# Fitting an antibody to a mixed polar and nonpolar surface

How can a binder hold a surface where nonpolar patches lie among acidic side chains, amides and glycine-rich loops? It must cover the patches while offering partners to the polar groups it separates from water. Our target is a bacterial methylated-DNA-[protein]-cysteine S-methyltransferase DNA binding domain-containing protein, and the binder is an antibody Fv.

Target sequence: MSGPLYESIYRLVRQVPPGKVVTYGQVARVVGGCSARMVGFAMAALQEGMNVPWQRVINAKGRISPHGFGYGSALQKQLLEEEGIIFRPDGSIDFDVYGWLPAESFYREE

Starting design: VH: EVQLVQSGAEVKKPGESLKISCKGSGYNFIHTYYGWVRQMPGKGLEWMGMINLNTGKTYYSEKFKVQVTISADKSISTAYLQWSSLKASDTAMYYCARISWGPNRARIYWGQGTLVTVSS VL: DIVMTQTPLSLSVTPGQPASISCRSSQSLDGDDGKRRLHWYLQKPGQSPQLLIYEVSKRASGVPDRFSGSGSGTDFTLKISRVEAEDVGVYYCMQLSYKLLTFGQGTKVEIK

Backbone model:
């Protein structure tokens, strides 16, 4: 059950390039059969060695979710800044600049 | 399963340059940092700084940021600590630490240490 | 930089007696989950540092339950309920943040 769905989520997230982001909802829509919340659970379930760029998944407001990755939003922000993302003063990310592909449906599994 | 192997002990004179290494084995994680810790004889552990293996971005403690250079070669999973001009006060044990950041916790793996002796 | 201050710097303990080590940080280590930034290491003579307690209170694999950690904010404590001969070494508290890692000065524990 969780294996095939989570693997589909991980496969999609691995495709997000450095310096780009997606939302939990975008991932859910492309994968299908899951909710944004289930994408969040899949990110939290990651193990060492799966090499999924979880830092590139943010909420629908263009912000890092609080406490999502154990060391708070500061680690996720640092990882995204290292990739060249510039945060607005209010902590949001400009999706027109940094959003991965405007049409989410293009990455549905073929 | 992760192993860190540091380069061997060094005996140097003041003013000489030095570059020591730390090679990681096992699986490479995309959120891996290599850090360096100094332990002077009879003293405690001092964090020197770290490098993101995958991006090359460095972070130094204020004490060390002009004293040493931290670098890495991603292709061989190796981090380096380098002095352009050694001082006697650089005599210490130097530990390499590999920090792997997962979504829920960081894991830290330690090398065996490299003893650097600087004397006239 | 965050300063980590340990007390005492040295303990001499009779075998079987308890020991307690205090660690204070110059800034709160609370965040969304402040327990994840404070860790304890043991360095036995001639060895590399070994993780003892992570995230304030979680014992690392293989660490006996006589070791416990607690605290929040700026004040943290490591306790050893009954010190044994194998517990000799230097104990360090350590904070780990995204840009910096800081050790306390260390507490040397010896058997009387």
């Amino acid at each position: 059950m969780s294996g095939p769905l989570y693997e589909s989520i991980y496969r999609l997230v691995r495709q997000v390039p450095p310096g780009k982001v997606v939302t939990y909802g975008q991932v859910a829509r492309v994968v299908g059969g899951c909710s944004a919340r289930m994408v969040g659970f899949a990110m939290a379930a990651l193990q060492e060695g799966m090499n999924v760029p979880w830092q590139r998944v943010i909420n629908a407001k263009g912000r890092i979710s609080p406490h999502g990755f154990g060391y708070g939003s500061a680690l996720q922000k640092q990882l995204l800044e290292e990739e060249g993302i510039i945060f607005r003063p209010d902590g949001s990310i400009d999706f027109d600049v940094y959003g991965w592909l405007p049409a989410e449906s293009f990455y549905r599994e073929e | 399963e992760v192993q860190l192997v540091q380069s061997g002990a060094e005996v140097k004179k003041p003013g000489e340059s030095l570059k020591i290494s730390c090679k990681g084995s096992g699986y490479n994680f995309i959120h891996t940092y290599y850090g360096w810790v100094r332990q002077m004889p009879g003293k405690g552990l001092e964090w020197m700084g770290m490098i993101n293996l995958n991006t090359g971005k460095t972070y130094y403690s204020e004490k060390f940021k002009v004293q040493v250079t931290i670098s890495a070669d991603k292709s061989i999973s190796t981090a380096y600590l380098q002095w352009s001009s050694l001082k006697a006060s650089d005599t210490a044990m130097y530990y390499c630490a590999r920090i792997s950041w997962g979504p829920n916790r960081a894991r830290i793996y330690w090398g065996q240490g490299t003893l650097v002796t600087v004397s006239s | 930089d965050i300063v980590m201050t340990q007390t005492p710097l040295s303990l001499s303990v009779t075998p079987g007696q308890p020991a307690s080590i205090s660690c204070r940080s110059s800034q709160s280590l609370d965040g969304d989950d402040g327990k994840r930034r404070l860790h304890w290491y043991l360095q036995k003579p001639g060895q590399s540092p070994q993780l003892l307690i992570y995230e304030v209170s979680k014992r690392a694999s293989g660490v006996p339950d006589r070791f416990s950690g607690s605290g929040s904010g700026t004040d943290f404590t490591l306790k050893i309920s009954r010190v044994e001969a194998e517990d000799v070494g230097v104990y360090y508290c350590m904070q780990l943040s995204y840009k910096l890692l800081t050790f306390g000065q260390g507490t040397k524990v010896e058997i009387k």

All structures and binding effects here are computed predictions, not experimental measurements. Binder residues are labelled heavy or light and numbered sequentially along each chain. Each mutant is made from, and compared with, the best design so far, called the reference.

## 1. Light tyrosine 98 to tryptophan

The tryptophan mutant is predicted to keep roughly the affinity of the reference, here the starting design. In CDR-L3, light Tyr98 rests against target Ala74, Leu75 and Gln78. The larger ring leaves target Ala74 and reaches Leu79 and Glu82, but heavy Tyr27, Tyr33 and Thr55 lose hydrogen bonds. Gains and losses may cancel, and tyrosine stays.

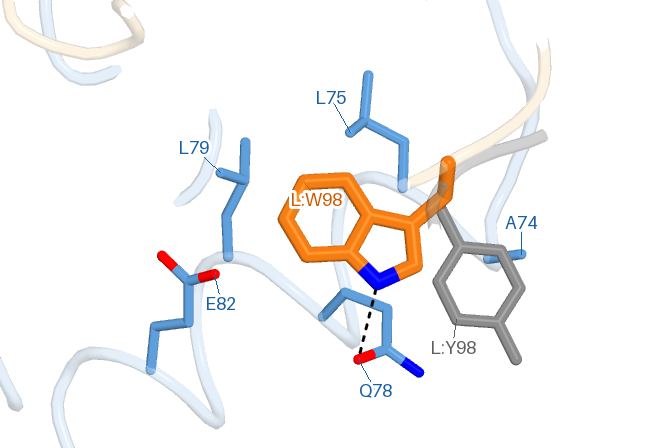
Light tyrosine 98 (gray) to tryptophan (orange), with target Ala74, Leu75, Gln78, Leu79 and Glu82 in blue. Throughout, dashed lines are the polar contacts of just the one model drawn; some don't hold up in repeat predictions, and the text doesn't count them.

## 2. Light aspartate 32 to serine

The binding prediction for serine here is essentially no change. Light Asp32, in CDR-L1, only grazes target Pro66, His67 and Gly72, and serine is similarly peripheral. Hydrogen bonds to the backbone of target Gly49 and Gly70 disappear elsewhere without evident cost. The reference stands.

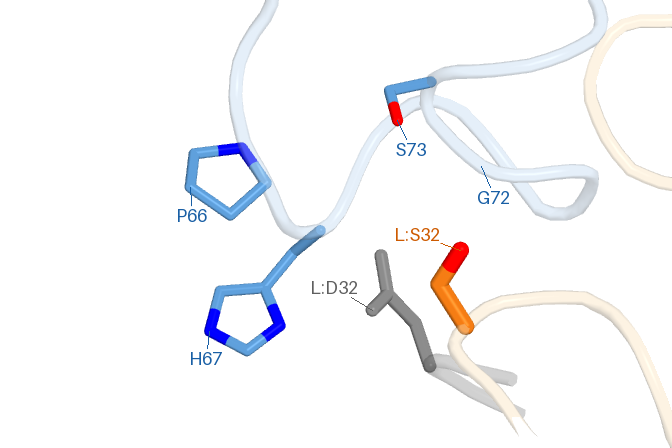
Light aspartate 32 to serine, near target Pro66, His67, Gly72 and Ser73.

## 3. Light tyrosine 98 to proline

Against the reference, proline is predicted to make a far better binder, and this mutant becomes the new reference. Like tyrosine, light Pro98 lies against target Ala74, Leu75 and Gln78, with a backbone hydrogen bond to Gln78. Elsewhere, heavy Asn104 loses its bond to the backbone of target Ala44.

The contacts therefore do not explain the gain. Proline restricts backbone rotation, so one inference is that it holds CDR-L3 in a shape suited to the target helix, as neither tyrosine nor tryptophan would.

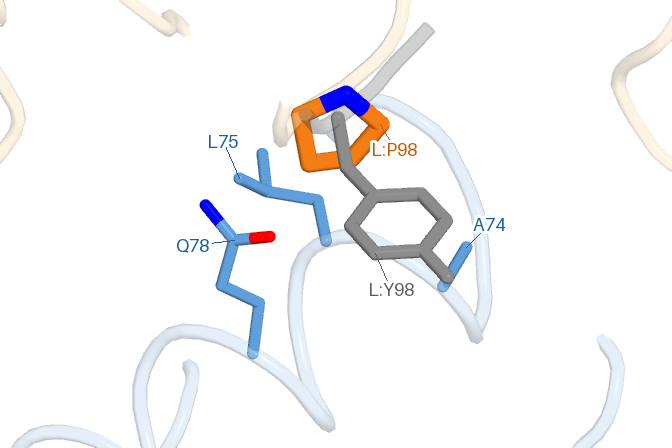
Light tyrosine 98 to proline, with target Ala74, Leu75 and Gln78.

## 4. Heavy histidine 31 to glycine

The binder bearing glycine underperforms the reference in the predictions. Heavy His31, in CDR-H1, nestles against target Trp54, Gln55 and Leu79 and hydrogen-bonds to Gln55. Glycine retains only a faint contact with target Leu79, and heavy Asn28 and Ile30 lose their backbone bonds to target Asn51. Removing the ring probably leaves a gap and loosens the loop, so histidine stays.

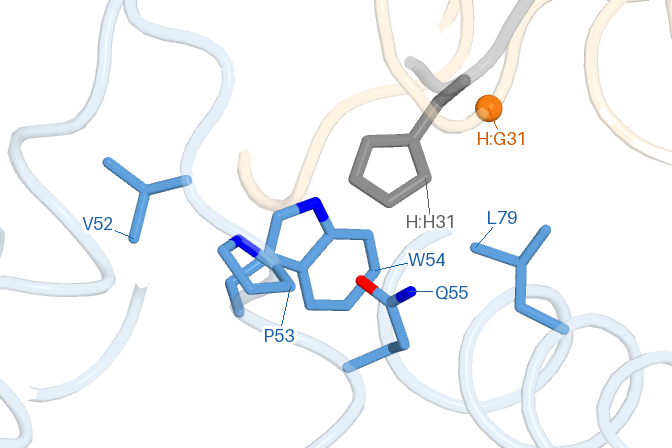
Heavy histidine 31 to glycine, with target Val52, Pro53, Trp54, Gln55 and Leu79.

## 5. Light glycine 31 to leucine

The leucine mutant is expected to retain about the reference's affinity. Neither residue makes a lasting target contact from this CDR-L1 position. A nonpolar side chain generally helps when it has a surface to cover, and this one apparently finds none. Glycine stays.

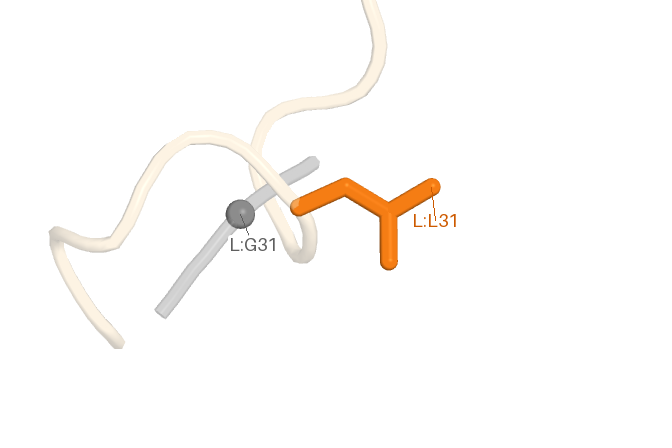
Light glycine 31 to leucine, with no target residue close enough to draw.

## 6. Heavy tyrosine 33 to tryptophan

The predicted effect of tryptophan on binding is a loss. Heavy Tyr33, in CDR-H1, hydrogen-bonds to target Gln78 and Glu82, whereas tryptophan merely leans on Gln78. Heavy Asn52 and Tyr59 also lose packing against this helix, and new contacts with target Phe69 and Tyr71 do not compensate.

Tyrosine is kept. Its hydroxyl can both donate and accept hydrogen bonds, which probably suits an amide and a carboxylate better than a bulky indole does.

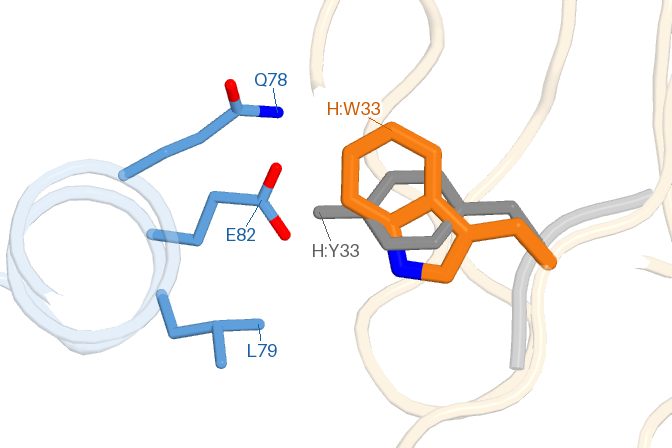
Heavy tyrosine 33 to tryptophan, with target Gln78, Leu79 and Glu82.

## 7. Light aspartate 33 to lysine

Relative to the reference, this charge reversal is predicted to leave binding about the same. Light Asp33, in CDR-L1, touches target Gly72 and hydrogen-bonds to its backbone. Lysine instead bonds to the backbone of target Pro66 and lies along Pro66 and His67. One backbone partner seems as useful as the other, and aspartate remains.

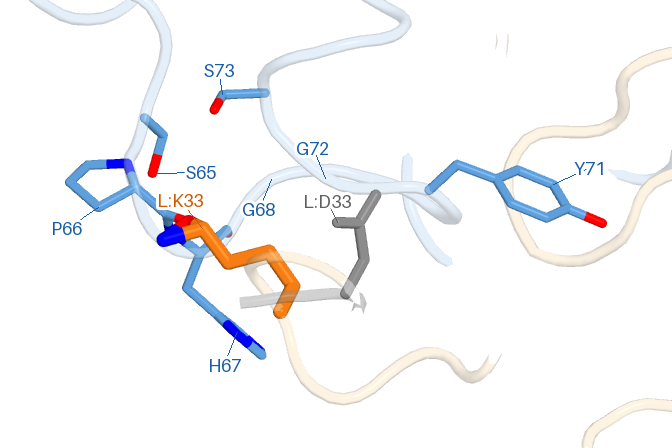
Light aspartate 33 to lysine, beside the target stretch that includes Pro66, His67 and Gly72.

## 8. Light aspartate 32 to glycine

The binder with glycine here is modelled to perform like the reference. In the current reference, light Asp32 hydrogen-bonds to target Ser73. Glycine gives up that contact, while heavy Asn104 regains its bond to the backbone of target Ala44. The aspartate's bond appears dispensable, perhaps because water can replace it. The change is not kept.

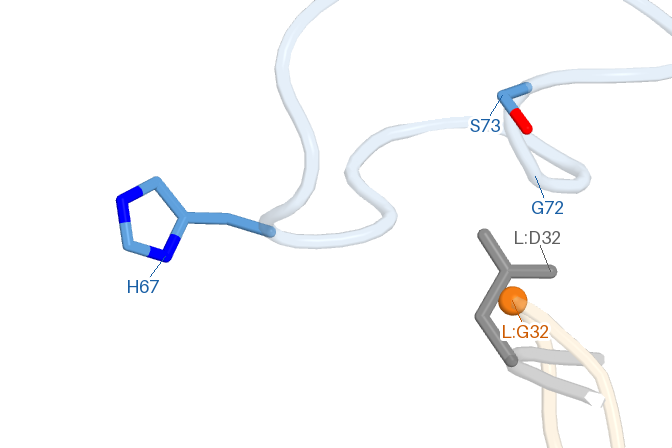
Light aspartate 32 to glycine, near target His67, Gly72 and Ser73.

## 9. Heavy proline 103 to threonine

The threonine mutant is predicted to hold about the same affinity as the reference. Heavy Pro103, in CDR-H3, sits against target Leu46. Threonine preserves that contact, reaches target Trp54 and hydrogen-bonds to the backbone of Ala44 and Gly70. The added contacts may be offset by the loss of proline's stiffness. Proline stays.

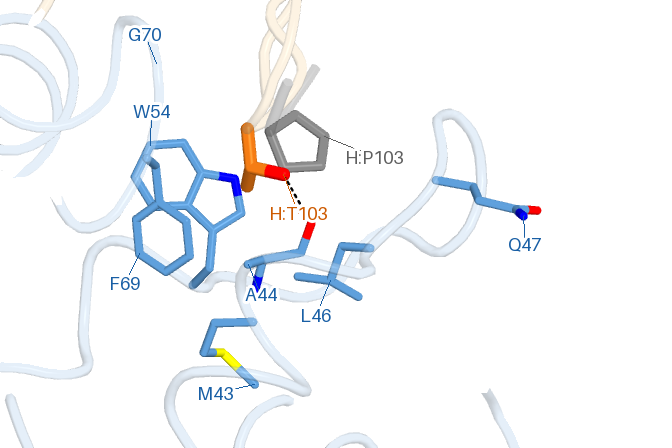
Heavy proline 103 to threonine, among target residues including Ala44, Leu46, Trp54 and Gly70.

## 10. Heavy glycine 102 to phenylalanine

For phenylalanine, the computed result is no appreciable change in binding. Heavy Gly102, in CDR-H3, has no persistent target contact, while the new ring covers target Leu46, Gln47 and Glu48. Heavy Arg98 and Tyr109 gain polar contacts with target Glu48, but heavy Phe29, Ile30 and His31 lose some packing. The bulk may help one loop at its neighbour's expense, and the reference stands.

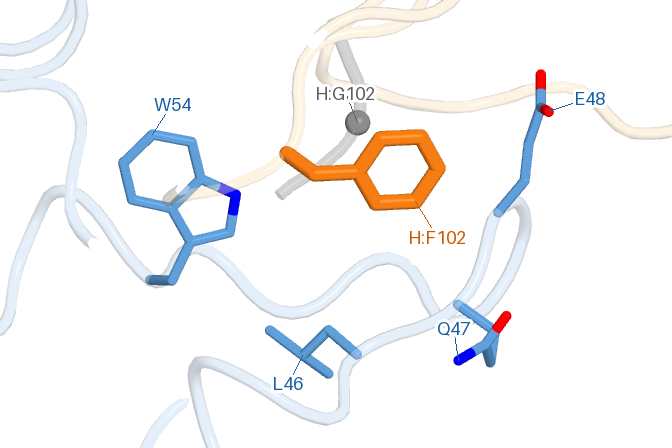
Heavy glycine 102 to phenylalanine, with target Leu46, Gln47, Glu48 and Trp54.

## 11. Light leucine 96 to methionine

Compared with the reference, methionine is predicted to give a similar binder. Light Leu96, in CDR-L3, just brushes target Tyr71, and methionine finds no stable partner. Light Lys99 gains a backbone hydrogen bond to target Gln78. Exchanging nonpolar side chains at so marginal a contact seems to matter little, and leucine remains.

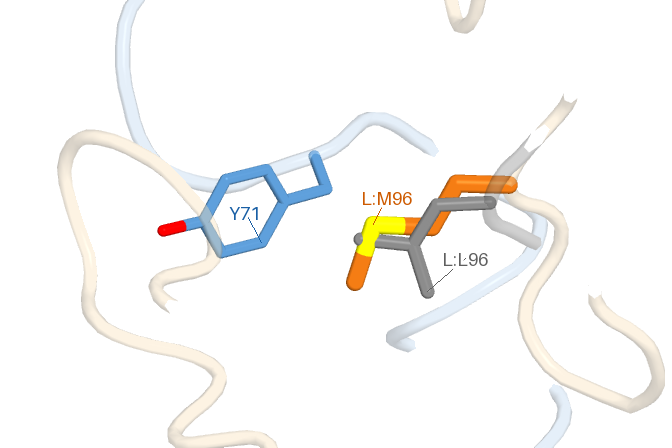
Light leucine 96 to methionine, beside target Tyr71.

## 12. Heavy phenylalanine 29 to histidine

The binder carrying histidine performs much like the reference in the predictions. Heavy Phe29, in CDR-H1, lies over target Glu48 and Gly49. Histidine still contacts target Glu48 and now hydrogen-bonds to the backbone of Gly49. This loop appears to accept either a polar or a nonpolar ring. Phenylalanine stays.

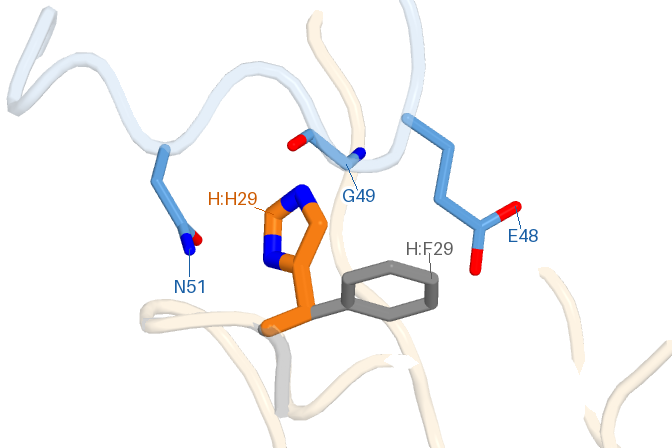
Heavy phenylalanine 29 to histidine, with target Glu48, Gly49 and Asn51.

## 13. Heavy glycine 102 to threonine

The threonine mutant is predicted to gain affinity and becomes the reference, with light Pro98 retained. Unlike glycine, heavy Thr102 fits against target Gln47 and Glu48. Hydrogen bonds also form from heavy Asn104 to the backbone of target Ala44 and from heavy Tyr109 to target Glu48.

Phenylalanine reaches the same loop without benefit, so contact alone is insufficient. Both changes cost heavy His31 its packing against target Gln55, but threonine spares the contacts of heavy Phe29 and Ile30. Its compact, branched shape plausibly fills the space and steadies CDR-H3 with less disturbance.

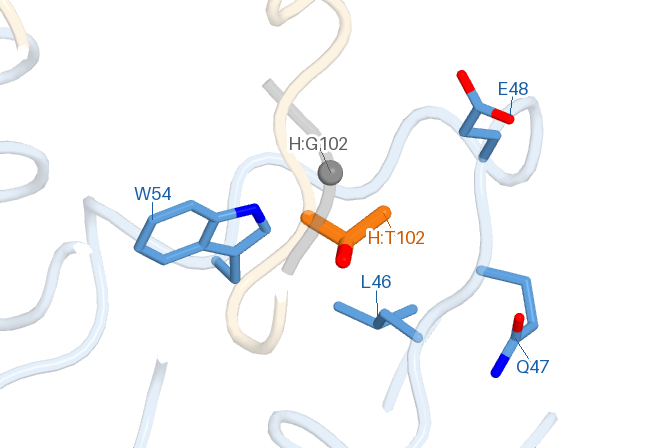
Heavy glycine 102 to threonine, with target Leu46, Gln47, Glu48 and Trp54.

## 14. Heavy serine 100 to aspartate

The binding prediction for aspartate is a gain, and the change joins the reference. Heavy Ser100, in CDR-H3, touches and hydrogen-bonds to target Glu48. Aspartate hardly contacts that like-charged residue, and heavy Tyr109 loses its bond to it too. However, heavy Arg105 now forms a salt bridge with target Glu48, and heavy Tyr27 settles against target Glu48 and Gly49. The benefit is probably indirect, arising from rearranged neighbours.

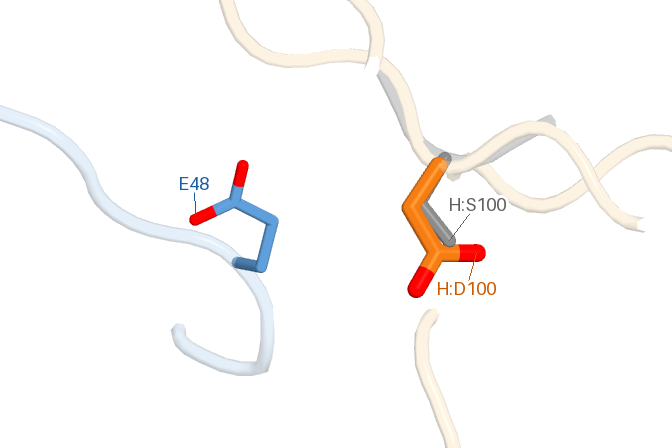
Heavy serine 100 to aspartate, beside target Glu48.

## 15. Light aspartate 32 to serine

Against the updated reference, serine is predicted to leave binding essentially unchanged. Light Asp32 touches and hydrogen-bonds to target Ser73, whereas serine makes no sustained contact. Elsewhere, heavy Phe29 picks up target Met50. As in mutants 2 and 8, this side chain seems to contribute little, and the reference stands.

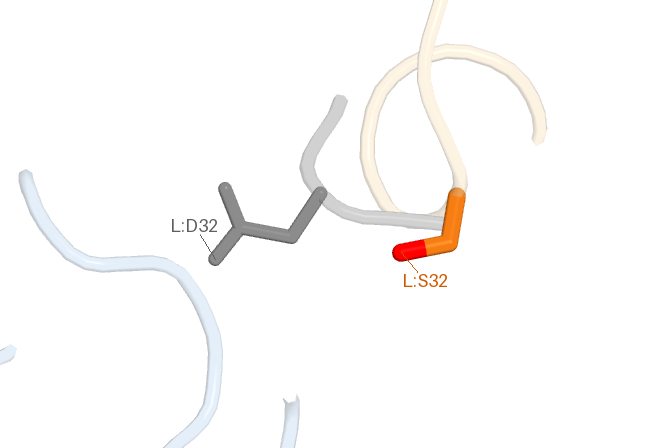
Light aspartate 32 to serine, with the old binder laid onto the new pose and no target residue close enough to draw.

## What this target wants from a binder

The best design combines light tyrosine 98 to proline, heavy glycine 102 to threonine and heavy serine 100 to aspartate. It is predicted to bind far better than the start, with a confidently modelled interface.

Final design: VH: EVQLVQSGAEVKKPGESLKISCKGSGYNFIHTYYGWVRQMPGKGLEWMGMINLNTGKTYYSEKFKVQVTISADKSISTAYLQWSSLKASDTAMYYCARIDWTPNRARIYWGQGTLVTVSS VL: DIVMTQTPLSLSVTPGQPASISCRSSQSLDGDDGKRRLHWYLQKPGQSPQLLIYEVSKRASGVPDRFSGSGSGTDFTLKISRVEAEDVGVYYCMQLSPKLLTFGQGTKVEIK

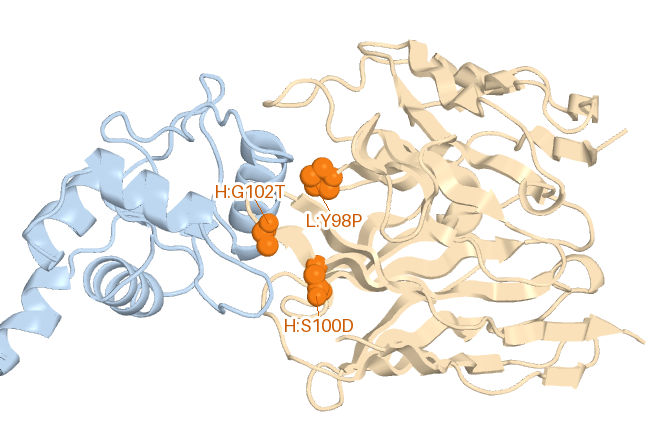
The whole final complex, with the target pale blue, the binder pale orange and side chains that differ from the start as orange spheres.

Along the target helix bearing Leu75, Gln78 and Glu82, the predictions favor proline at light 98 and a hydrogen-bonding tyrosine at heavy 33. Heavy Asn52, Thr55 and Tyr59 complete the polar network around target Glu82, although no mutant tests them directly. At heavy 31, the predictions favor histidine, whose ring meets target Trp54 and Leu79 while bonding to Gln55.

At target Gln47 and Glu48, they favor a compact threonine at heavy 102 and aspartate at heavy 100, with heavy Arg105 supplying the positive charge. Heavy Trp101, also untested, provides aromatic cover for target Tyr71 and Leu75, while the CDR-H1 backbone holds target Asn51.

The predictions argue against stripping the side chain from heavy 31 or trading the hydroxyl at heavy 33 for a larger ring. They show no benefit from the changes at light 31 to 33 and 96, or from extra aromatic bulk at light 98 and heavy 102. Overall, they favor side chains that fit the local shape and preserve the polar network, and added contact alone is no guarantee of a gain.